Researcher: The target is a DNA-binding HTH domain-containing protein from Bacteroidia, possibly just one domain of it.

Target sequence: MKYRTMNRKELAMELDISTSTLWRRMKKLDPVFLEHIKGHSLLLENEVKFIHENVEWRAKWEIGILDRK

Starting antibody Fv, with heavy (H:) and light (L:) chains each numbered sequentially: VH: QVQLQQSGPGLVKPSQTLSLTCGISGDSVNSLFVAWNWLRQSPSRGLEWLGRTYFLSGWLNDYAVSMKSRITINPDTSRNQFSLQLNSVTPEDTAVYYCARKPFWQSEDSPRALTVWGRGTLVTVSS VL: QSVLTQPPSASGTPGQRVTISCSGSSSNIGKQDVNWYQQVPGKPPKLLIYYDNRRASGVSDRFSGSKSGTSASLAISGLQSEDEADYYCEAYDVSTLSEVFGGGTKLTVL

The two are predicted to dock like this:
Amino acid sequence: MKYRTMNRKELAMELDISTSTLWRRMKKLDPVFLEHIKGHSLLLENEVKFIHENVEWRAKWEIGILDRK
Amino acid sequence: QVQLQQSGPGLVKPSQTLSLTCGISGDSVNSLFVAWNWLRQSPSRGLEWLGRTYFLSGWLNDYAVSMKSRITINPDTSRNQFSLQLNSVTPEDTAVYYCARKPFWQSEDSPRALTVWGRGTLVTVSS
Amino acid sequence: QSVLTQPPSASGTPGQRVTISCSGSSSNIGKQDVNWYQQVPGKPPKLLIYYDNRRASGVSDRFSGSKSGTSASLAISGLQSEDEADYYCEAYDVSTLSEVFGGGTKLTVL
Repeated sequence: MKYRTMNRKELAMELDISTSTLWRRMKKLDPVFLEHIKGHSLLLENEVKFIHENVEWRAKWEIGILDRK
Repeated sequence: QVQLQQSGPGLVKPSQTLSLTCGISGDSVNSLFVAWNWLRQSPSRGLEWLGRTYFLSGWLNDYAVSMKSRITINPDTSRNQFSLQLNSVTPEDTAVYYCARKPFWQSEDSPRALTVWGRGTLVTVSS
Repeated sequence: QSVLTQPPSASGTPGQRVTISCSGSSSNIGKQDVNWYQQVPGKPPKLLIYYDNRRASGVSDRFSGSKSGTSASLAISGLQSEDEADYYCEAYDVSTLSEVFGGGTKLTVL
């Protein structure tokens, strides 16, 4: 769980998904955050952390896993 | 449990600056997934969002278009609070002012909504 | 004028169903979640519905939300006197990166 500065291709590789899958999942993130990273070629460590945790959480939310706790 | 504690004067003279502070307990003003908002409410205008501050890769602010020329919202990490300054007030700025927390993250335990509000502060601009 | 449009008032009798509409645009409701708040006099707003149709924790299943296109609706079934309050819809507007609200609907229980 160590996050570092990386580009979107590197992030997709770390998540074990395609870049098109990452793009589709990122479209569902908070719009204020998306505007903040718009046009940036590199994502900073805290931005990578947010994307990773939000993408994973939202996938689980939509299939109902997180409601079990 | 997150709680918001508002403070500041309830009476301000026209043309002066309205200043309010919102203290935070149970969370940090620099939390990465949270926006800290100011709103106000009056009988004539209803509920009105004024602006927010939040920390991502640095401190950022967004302000309502109608307020941009007069408003400043500042975080204070040492006191764990955030403030509102509204310059050049008129009687039309008389309202109950609220601070409120809105997460960027969507969850049942932390919905992406204005989930925690201060109690409100009535600010009257002159009589 | 509020960015989102709500009827200024609504009414019903105990046990009935009431709906409150909220009309926006493609830059807000058309692209973003709708949240609903209840406000009783003297208190701050309280979250009822988030993510268009999800009830907040502790909110009765008599409350439900829906969205279609650029419009949203809050429904209250089994109306009770404690439901008498003001109701607000809220969404992000992506063109301004702003929270936008409806003008509020005063619900009266007859």

Modeller: All structures and outcomes here are computed predictions, not experimental measurements.

Researcher: The first trial combines H:F104M and H:W105V in CDR-H3. H:Phe104 rests against target Asp30, Val32, Phe33 and Phe50, and H:Trp105 against Glu53 and Asn54. Is this an improvement or a regression?

Modeller: A predicted improvement, so it becomes the parent sequence, the design that subsequent mutations build on. H:Met104 keeps the same partners, while H:Val105 meets target Phe50 and Asn54. H:Leu32 and H:Phe33 reach target Lys49, though H:Ser57 loses its hydrogen bond to His36. Slimmer side chains may seat the loop better on the helices, but neither mutation can be credited alone.

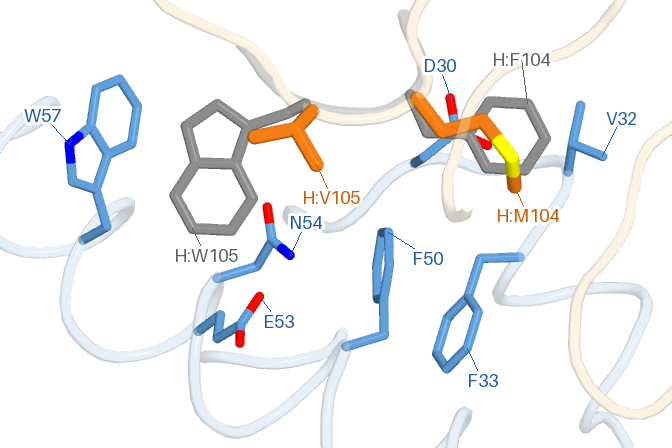
H:F104M and H:W105V near target Asp30, Val32, Phe33, Phe50, Glu53, Asn54 and Trp57, with old side chains gray, new ones orange and target residues blue. In every panel, a dashed line is a polar contact in that particular model; the text follows the consensus of the predictions, so the two can differ.

Researcher: Next come H:V105M and L:Y92I. H:Val105 touches target Phe50 and Asn54, and L:Tyr92, in CDR-L3, touches Pro31 and Val32. True or false: the variant binds less well than the parent sequence.

Modeller: False; it is predicted to bind better, and both mutations carry forward. The longer H:Met105 adds target Glu53. L:Ile92 keeps only Pro31, but L:Val94 and L:Leu97 now join it there. Removing the tyrosine ring may let CDR-L3 close around the proline.

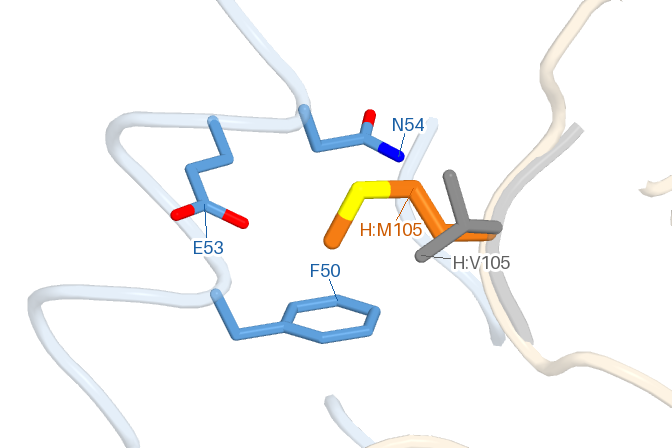
H:V105M beside target Phe50, Glu53 and Asn54.

Researcher: H:S107T alters a CDR-H3 serine that only grazes target Trp57. Which binds more strongly, variant or parent sequence?

Modeller: Neither; they look equivalent in the predictions, so the serine stays. Threonine also just brushes Trp57, and its extra methyl group apparently finds little to cover.

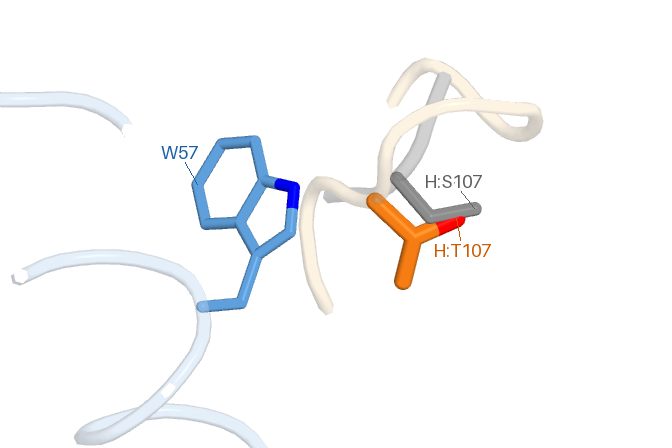
H:S107T beside target Trp57.

Researcher: Now take H:F33M, H:M105L and H:E108L. H:Phe33, in CDR-H1, contacts target Lys49 and Phe50; H:Met105 spans Phe50, Glu53 and Asn54; H:Glu108 touches Leu66. Improvement or regression?

Modeller: Neither; predicted binding is on par, and the parent sequence stands. H:Met33 meets target Phe33 and Phe50, and H:Leu108 finds Trp61. However, H:Leu105 lets go of Phe50, and H:Met104 loses both target phenylalanines. Hydrophobic contact seems to be redistributed without a net gain.

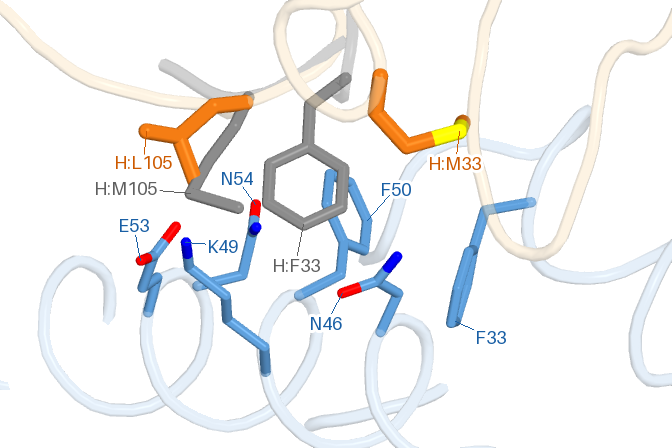
H:M105L and H:F33M among target Phe33, Asn46, Lys49, Phe50, Glu53 and Asn54.

Researcher: Consider H:L32V with H:Q106R. H:Leu32 lies against target Asn46 and Lys49, while H:Gln106 leans on Trp57 and makes a backbone hydrogen bond with it. True or false: binding falls below that of the parent sequence.

Modeller: True, it is predicted to bind less well, so both are dropped. H:Arg106 preserves the Trp57 interactions, but the shorter H:Val32 misses Lys49, and L:Tyr51 loses its hydrogen bond to target Arg58. Reduced reach could be responsible, as could added positive charge near Arg58.

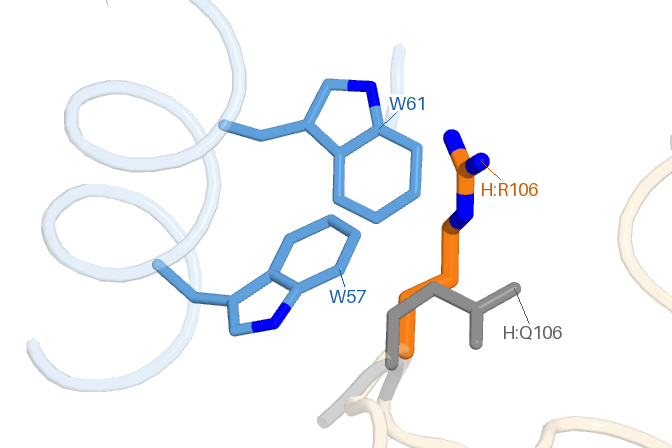
H:Q106R beside target Trp57 and Trp61.

Researcher: H:R52G and H:L56I both sit in CDR-H2. H:Arg52 skims target Val32, and H:Leu56 contacts His36, with a backbone hydrogen bond to Asn46. How does the variant rank?

Modeller: The parent sequence is predicted to bind more strongly and is retained. H:Ile56 keeps those interactions and adds target Phe33, while H:Gly52 makes no lasting contact and H:Met104 loses Asp30. Glycine may loosen the loop, or isoleucine's branching near the backbone may fit poorly; this trial cannot separate them.

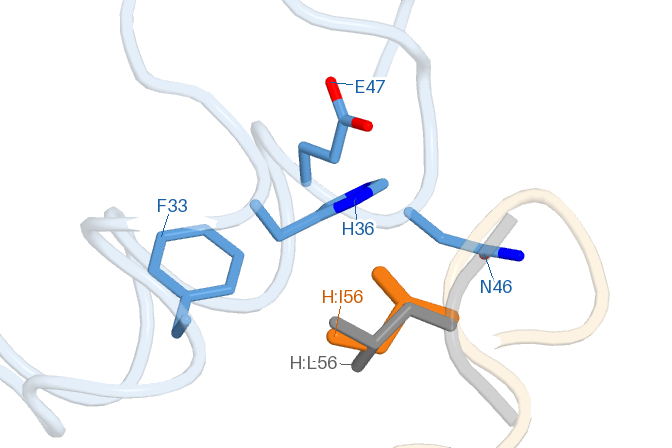
H:L56I among target Phe33, His36, Asn46 and Glu47.

Researcher: What about H:M105K with L:R54Y? H:Met105 covers target Phe50, Glu53 and Asn54. L:Arg54, in CDR-L2, touches Trp61 and forms a salt bridge with Asp67. Is that a step forward or back?

Modeller: Neither; the two are on par in the predictions, so nothing carries forward. H:Lys105 makes only glancing contact, with no salt bridge to Glu53, and L:Tyr54 shifts to Arg68 and Lys69 at the target's C-terminus. A new backbone hydrogen bond from H:Gln106 to target Asn54 may help offset the losses.

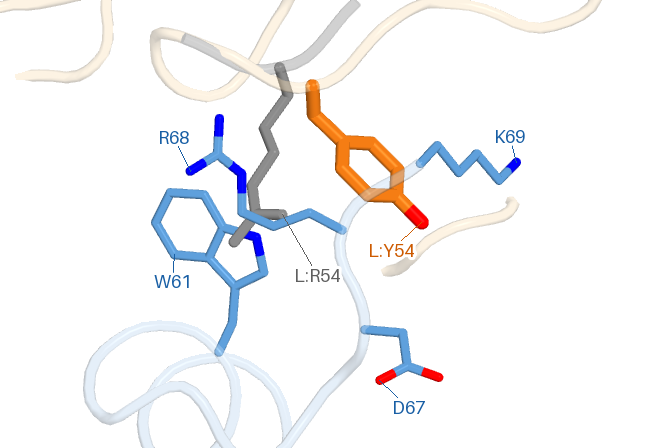
L:R54Y near target Trp61, Asp67, Arg68 and Lys69.

Researcher: L:Q32Y, in CDR-L1, comes with L:I92W. Both existing residues touch target Pro31. True or false: the variant no longer matches the parent sequence in binding.

Modeller: True; predicted binding is far worse, and the pair is discarded. The complex has no reliable modelled arrangement, so new contacts cannot be described. Large rings crowding the proline are a plausible cause, but only a guess.

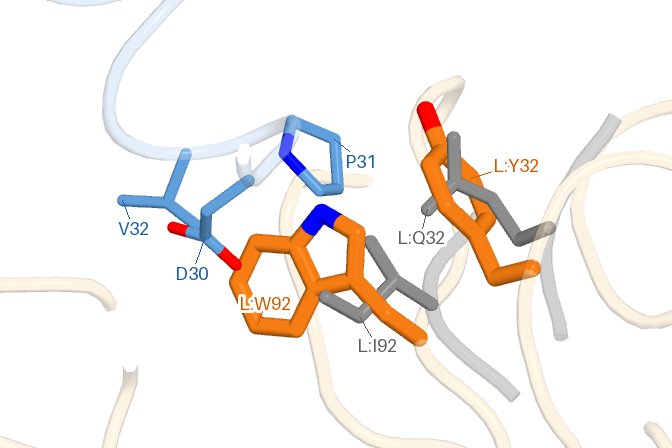
L:I92W and L:Q32Y near target Asp30, Pro31 and Val32.

Researcher: H:A35F changes a CDR-H1 alanine that has no consistent contact with the target. Which sequence binds more strongly?

Modeller: The variant appears stronger in the predictions and becomes the parent sequence. H:Phe35 reaches target Asp30 and Val32, and L:Leu97 also gains Val32, while H:Met104 gives it up. This mutation comes alone, so the credit is clear. The ring probably fills space that alanine leaves empty beside the hydrophobic valine.

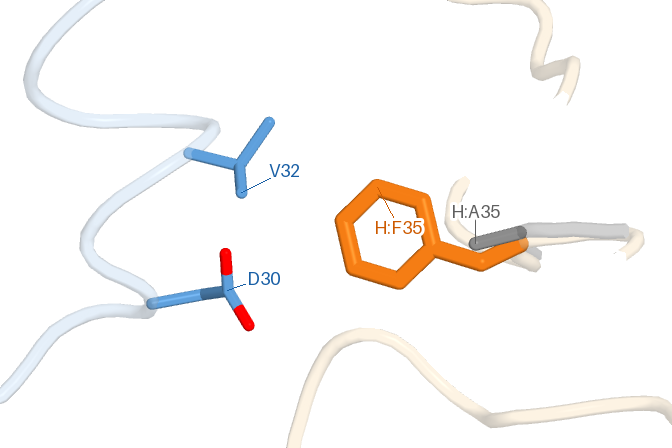
H:A35F beside target Asp30 and Val32.

Researcher: Now H:L32Q with H:E108L. H:Leu32 contacts target Asn46 and Lys49, and H:Glu108 is by now only loosely near Trp57, Arg68 and Lys69. Improvement or regression?

Modeller: Neither; predicted binding is about level, leaving the parent sequence in place. H:Gln32 hydrogen-bonds to Asn46 but loses Lys49, as does H:Phe33, and H:Leu108 merely grazes Trp57. The polar bond may roughly compensate for the lost packing.

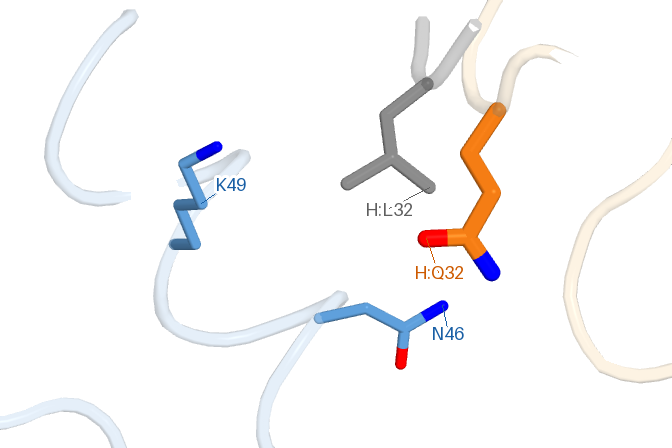
H:L32Q beside target Asn46 and Lys49.

Researcher: Take H:F33Y, H:M105V and H:E108Q. H:Phe33 sits against target Lys49 and Phe50, H:Met105 against Phe50, Glu53 and Asn54, and H:Glu108 brushes Trp57 and the C-terminus. True or false: this binds less well than the parent sequence.

Modeller: True, according to the predictions, so none is kept. H:Tyr33 hydrogen-bonds to target Glu53 and the Phe50 backbone, and H:Gln108 meets Trp61. Yet H:Tyr33 leaves Lys49, H:Val105 leaves Glu53, and H:Met104 leaves target Phe33. The new bonds may not repay the cost of stripping water from polar groups and giving up packing.

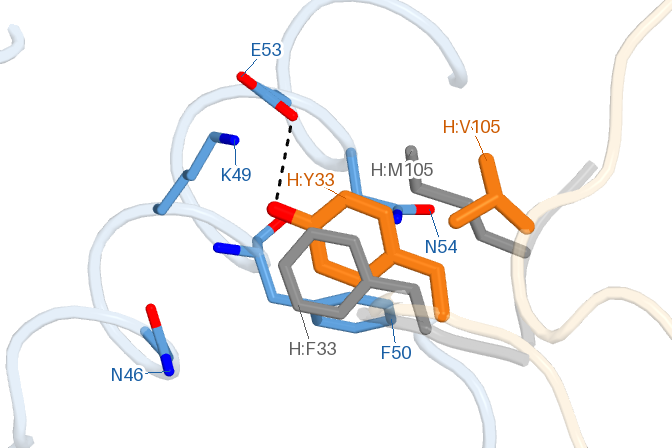
H:F33Y and H:M105V among target Asn46, Lys49, Phe50, Glu53 and Asn54.

Researcher: H:L56T is paired with H:M105Y. H:Leu56 now touches target Phe33 and His36, with its backbone bonded to Asn46, and H:Met105 still spans Phe50, Glu53 and Asn54. How do they rank against the parent sequence?

Modeller: The parent sequence has the stronger predicted binding and stays. H:Thr56 retains only His36, without the backbone bond, and H:Tyr105 only Phe50. CDR-H1 also loses target Lys49. Threonine may be too short to fill its site, and tyrosine too rigid to follow the helix.

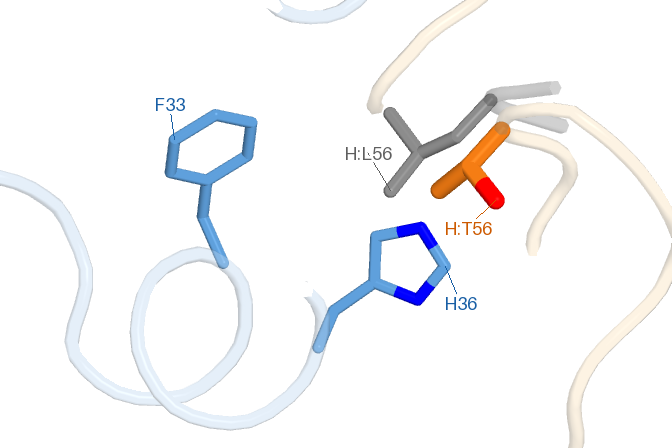
H:L56T beside target Phe33 and His36.

Researcher: H:L56R, on its own, replaces that same leucine by target Phe33, His36 and Asn46. Improvement or regression?

Modeller: A large predicted regression, so leucine remains. H:Arg56 gains a hydrogen bond to His36 and a salt bridge to target Glu47, but loses Phe33 and the backbone bond to Asn46. CDR-H1 again loses Lys49. The site seems to need a well-fitting hydrophobic side chain, for which a salt bridge is a poor substitute.

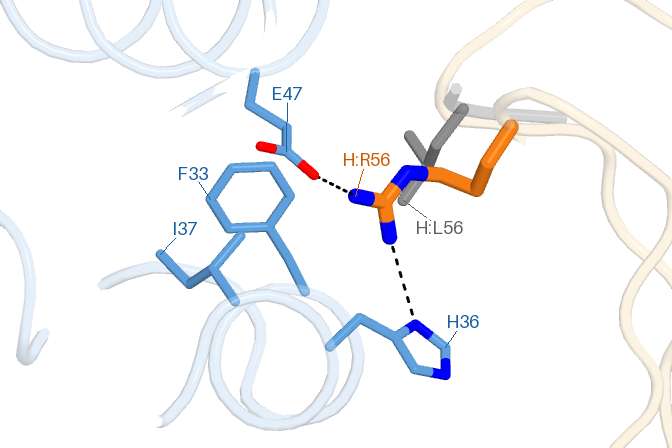
H:L56R among target Phe33, His36, Ile37 and Glu47.

Researcher: Next are H:S110G, L:A56P and L:V94I. H:Ser110, in CDR-H3, and L:Ala56, in CDR-L2, have no stable target contact, while L:Val94 touches Pro31. True or false: binding weakens relative to the parent sequence.

Modeller: False; it is predicted to strengthen, and this becomes the parent sequence. L:Ile94 still touches Pro31, while H:Gly110 and L:Pro56 stay off the target. H:Met104 loses target Phe33, and H:Arg112 is less closely nestled against Asp30, so the contacts do not explain the gain. Better coverage of Pro31 or altered loop shapes might.

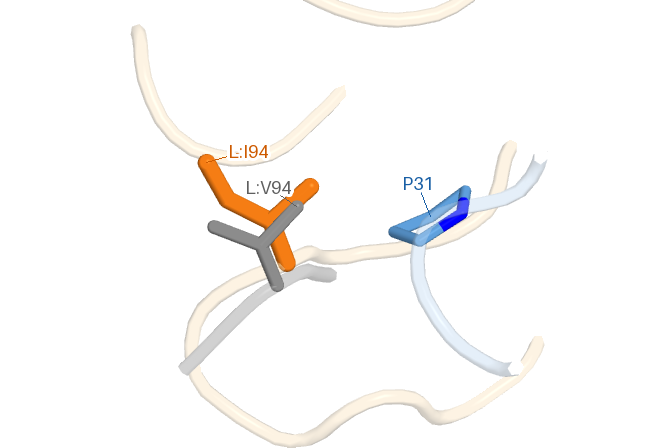
L:V94I beside target Pro31.

Researcher: Consider H:L32D, H:L56S and L:I92L. H:Leu32 contacts target Asn46 and Lys49, H:Leu56 engages Phe33, His36 and Asn46, and L:Ile92 touches Pro31. Which is stronger, variant or parent sequence?

Modeller: The parent sequence, by a wide predicted margin, so it is kept. L:Leu92 holds on to Pro31. H:Asp32 hydrogen-bonds to Asn46 but forms no salt bridge with Lys49, and H:Ser56 is left with a hydrogen bond to His36. Losing the hydrophobic H:Leu56 is a likely contributor, given the other variants there.

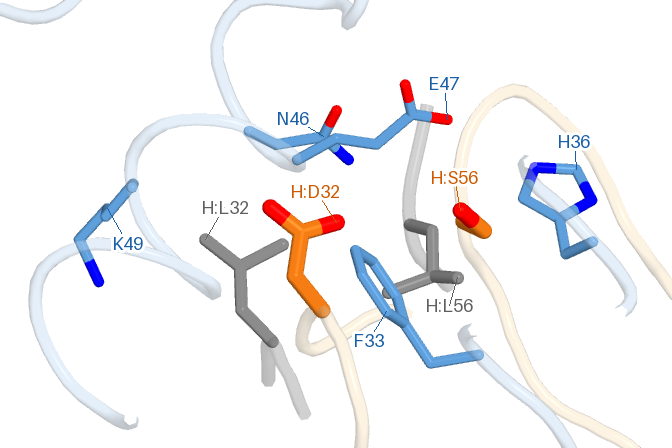
H:L56S and H:L32D among target Phe33, His36, Asn46, Glu47 and Lys49.

Researcher: Now H:S57D, L:I92F and L:L97F. H:Ser57 hydrogen-bonds to target Glu47, L:Ile92 touches Pro31, and L:Leu97 covers Pro31, Val32 and Glu35. Improvement or regression?

Modeller: A predicted regression, and the mutations are set aside. H:Asp57 bonds to target His36 and touches Leu44, but places negative charge close to Glu47. L:Phe92 adds Val32, while L:Phe97 and L:Ile94 lose Pro31. Charge repulsion and crowding around the proline could both contribute.

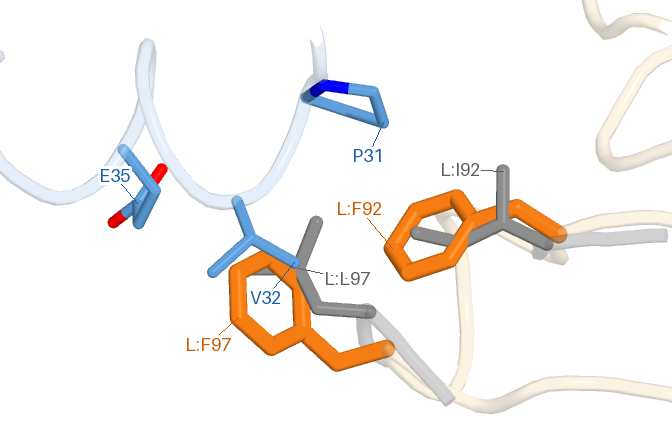
L:L97F and L:I92F around target Pro31, Val32 and Glu35.

Researcher: Which design is best overall?

Modeller: The one carrying H:A35F, H:F104M, H:W105M, H:S110G, L:A56P, L:Y92I and L:V94I relative to the start. It is predicted to bind far better than the starting design, with a confidently modelled interface.

Its sequence is: VH: QVQLQQSGPGLVKPSQTLSLTCGISGDSVNSLFVFWNWLRQSPSRGLEWLGRTYFLSGWLNDYAVSMKSRITINPDTSRNQFSLQLNSVTPEDTAVYYCARKPMMQSEDGPRALTVWGRGTLVTVSS VL: QSVLTQPPSASGTPGQRVTISCSGSSSNIGKQDVNWYQQVPGKPPKLLIYYDNRRPSGVSDRFSGSKSGTSASLAISGLQSEDEADYYCEAIDISTLSEVFGGGTKLTVL

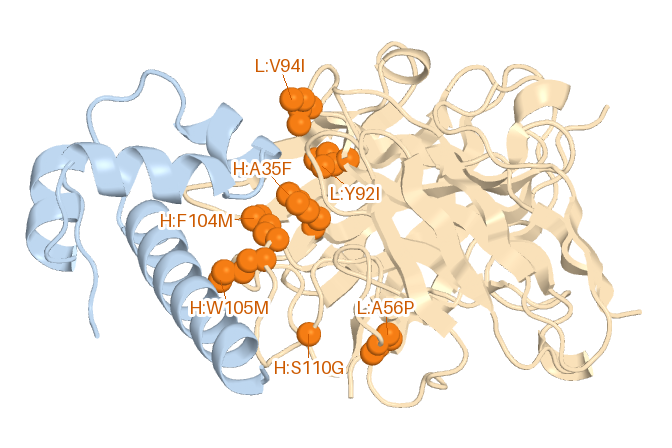
The whole final complex, with the target pale blue, the binder pale orange and side chains that differ from the start as orange spheres.

Researcher: What does this target want from a binder?

Modeller: The predictions favor closely fitted hydrophobic side chains. Around target Pro31, they favor aliphatic residues, namely L:Ile92, L:Ile94 and L:Leu97, alongside L:Gln32. A ring suits H:35, where it reaches Asp30 and Val32. H:Leu56 fits against target Phe33 and His36 while its backbone bonds to Asn46, and every variant replacing it ranks lower.

Along the target helix bearing Lys49, Phe50, Glu53 and Asn54, the preferred set is H:Leu32, H:Phe33 and flexible methionines at H:104 and H:105, although H:32, H:33 and H:105 tolerate some alternatives. H:Gln106 covers target Trp57. Polar support comes from H:Arg112 with Asp30, H:Ser57 with Glu47, and L:Tyr51 with Arg58.

The predictions argue against polar or charged residues at H:56 and, less certainly because those mutations come in groups, against bulky aromatics around Pro31 and negative charge beside Glu47. Above all, they favor preserving hydrophobic packing over trading it for extra hydrogen bonds or salt bridges.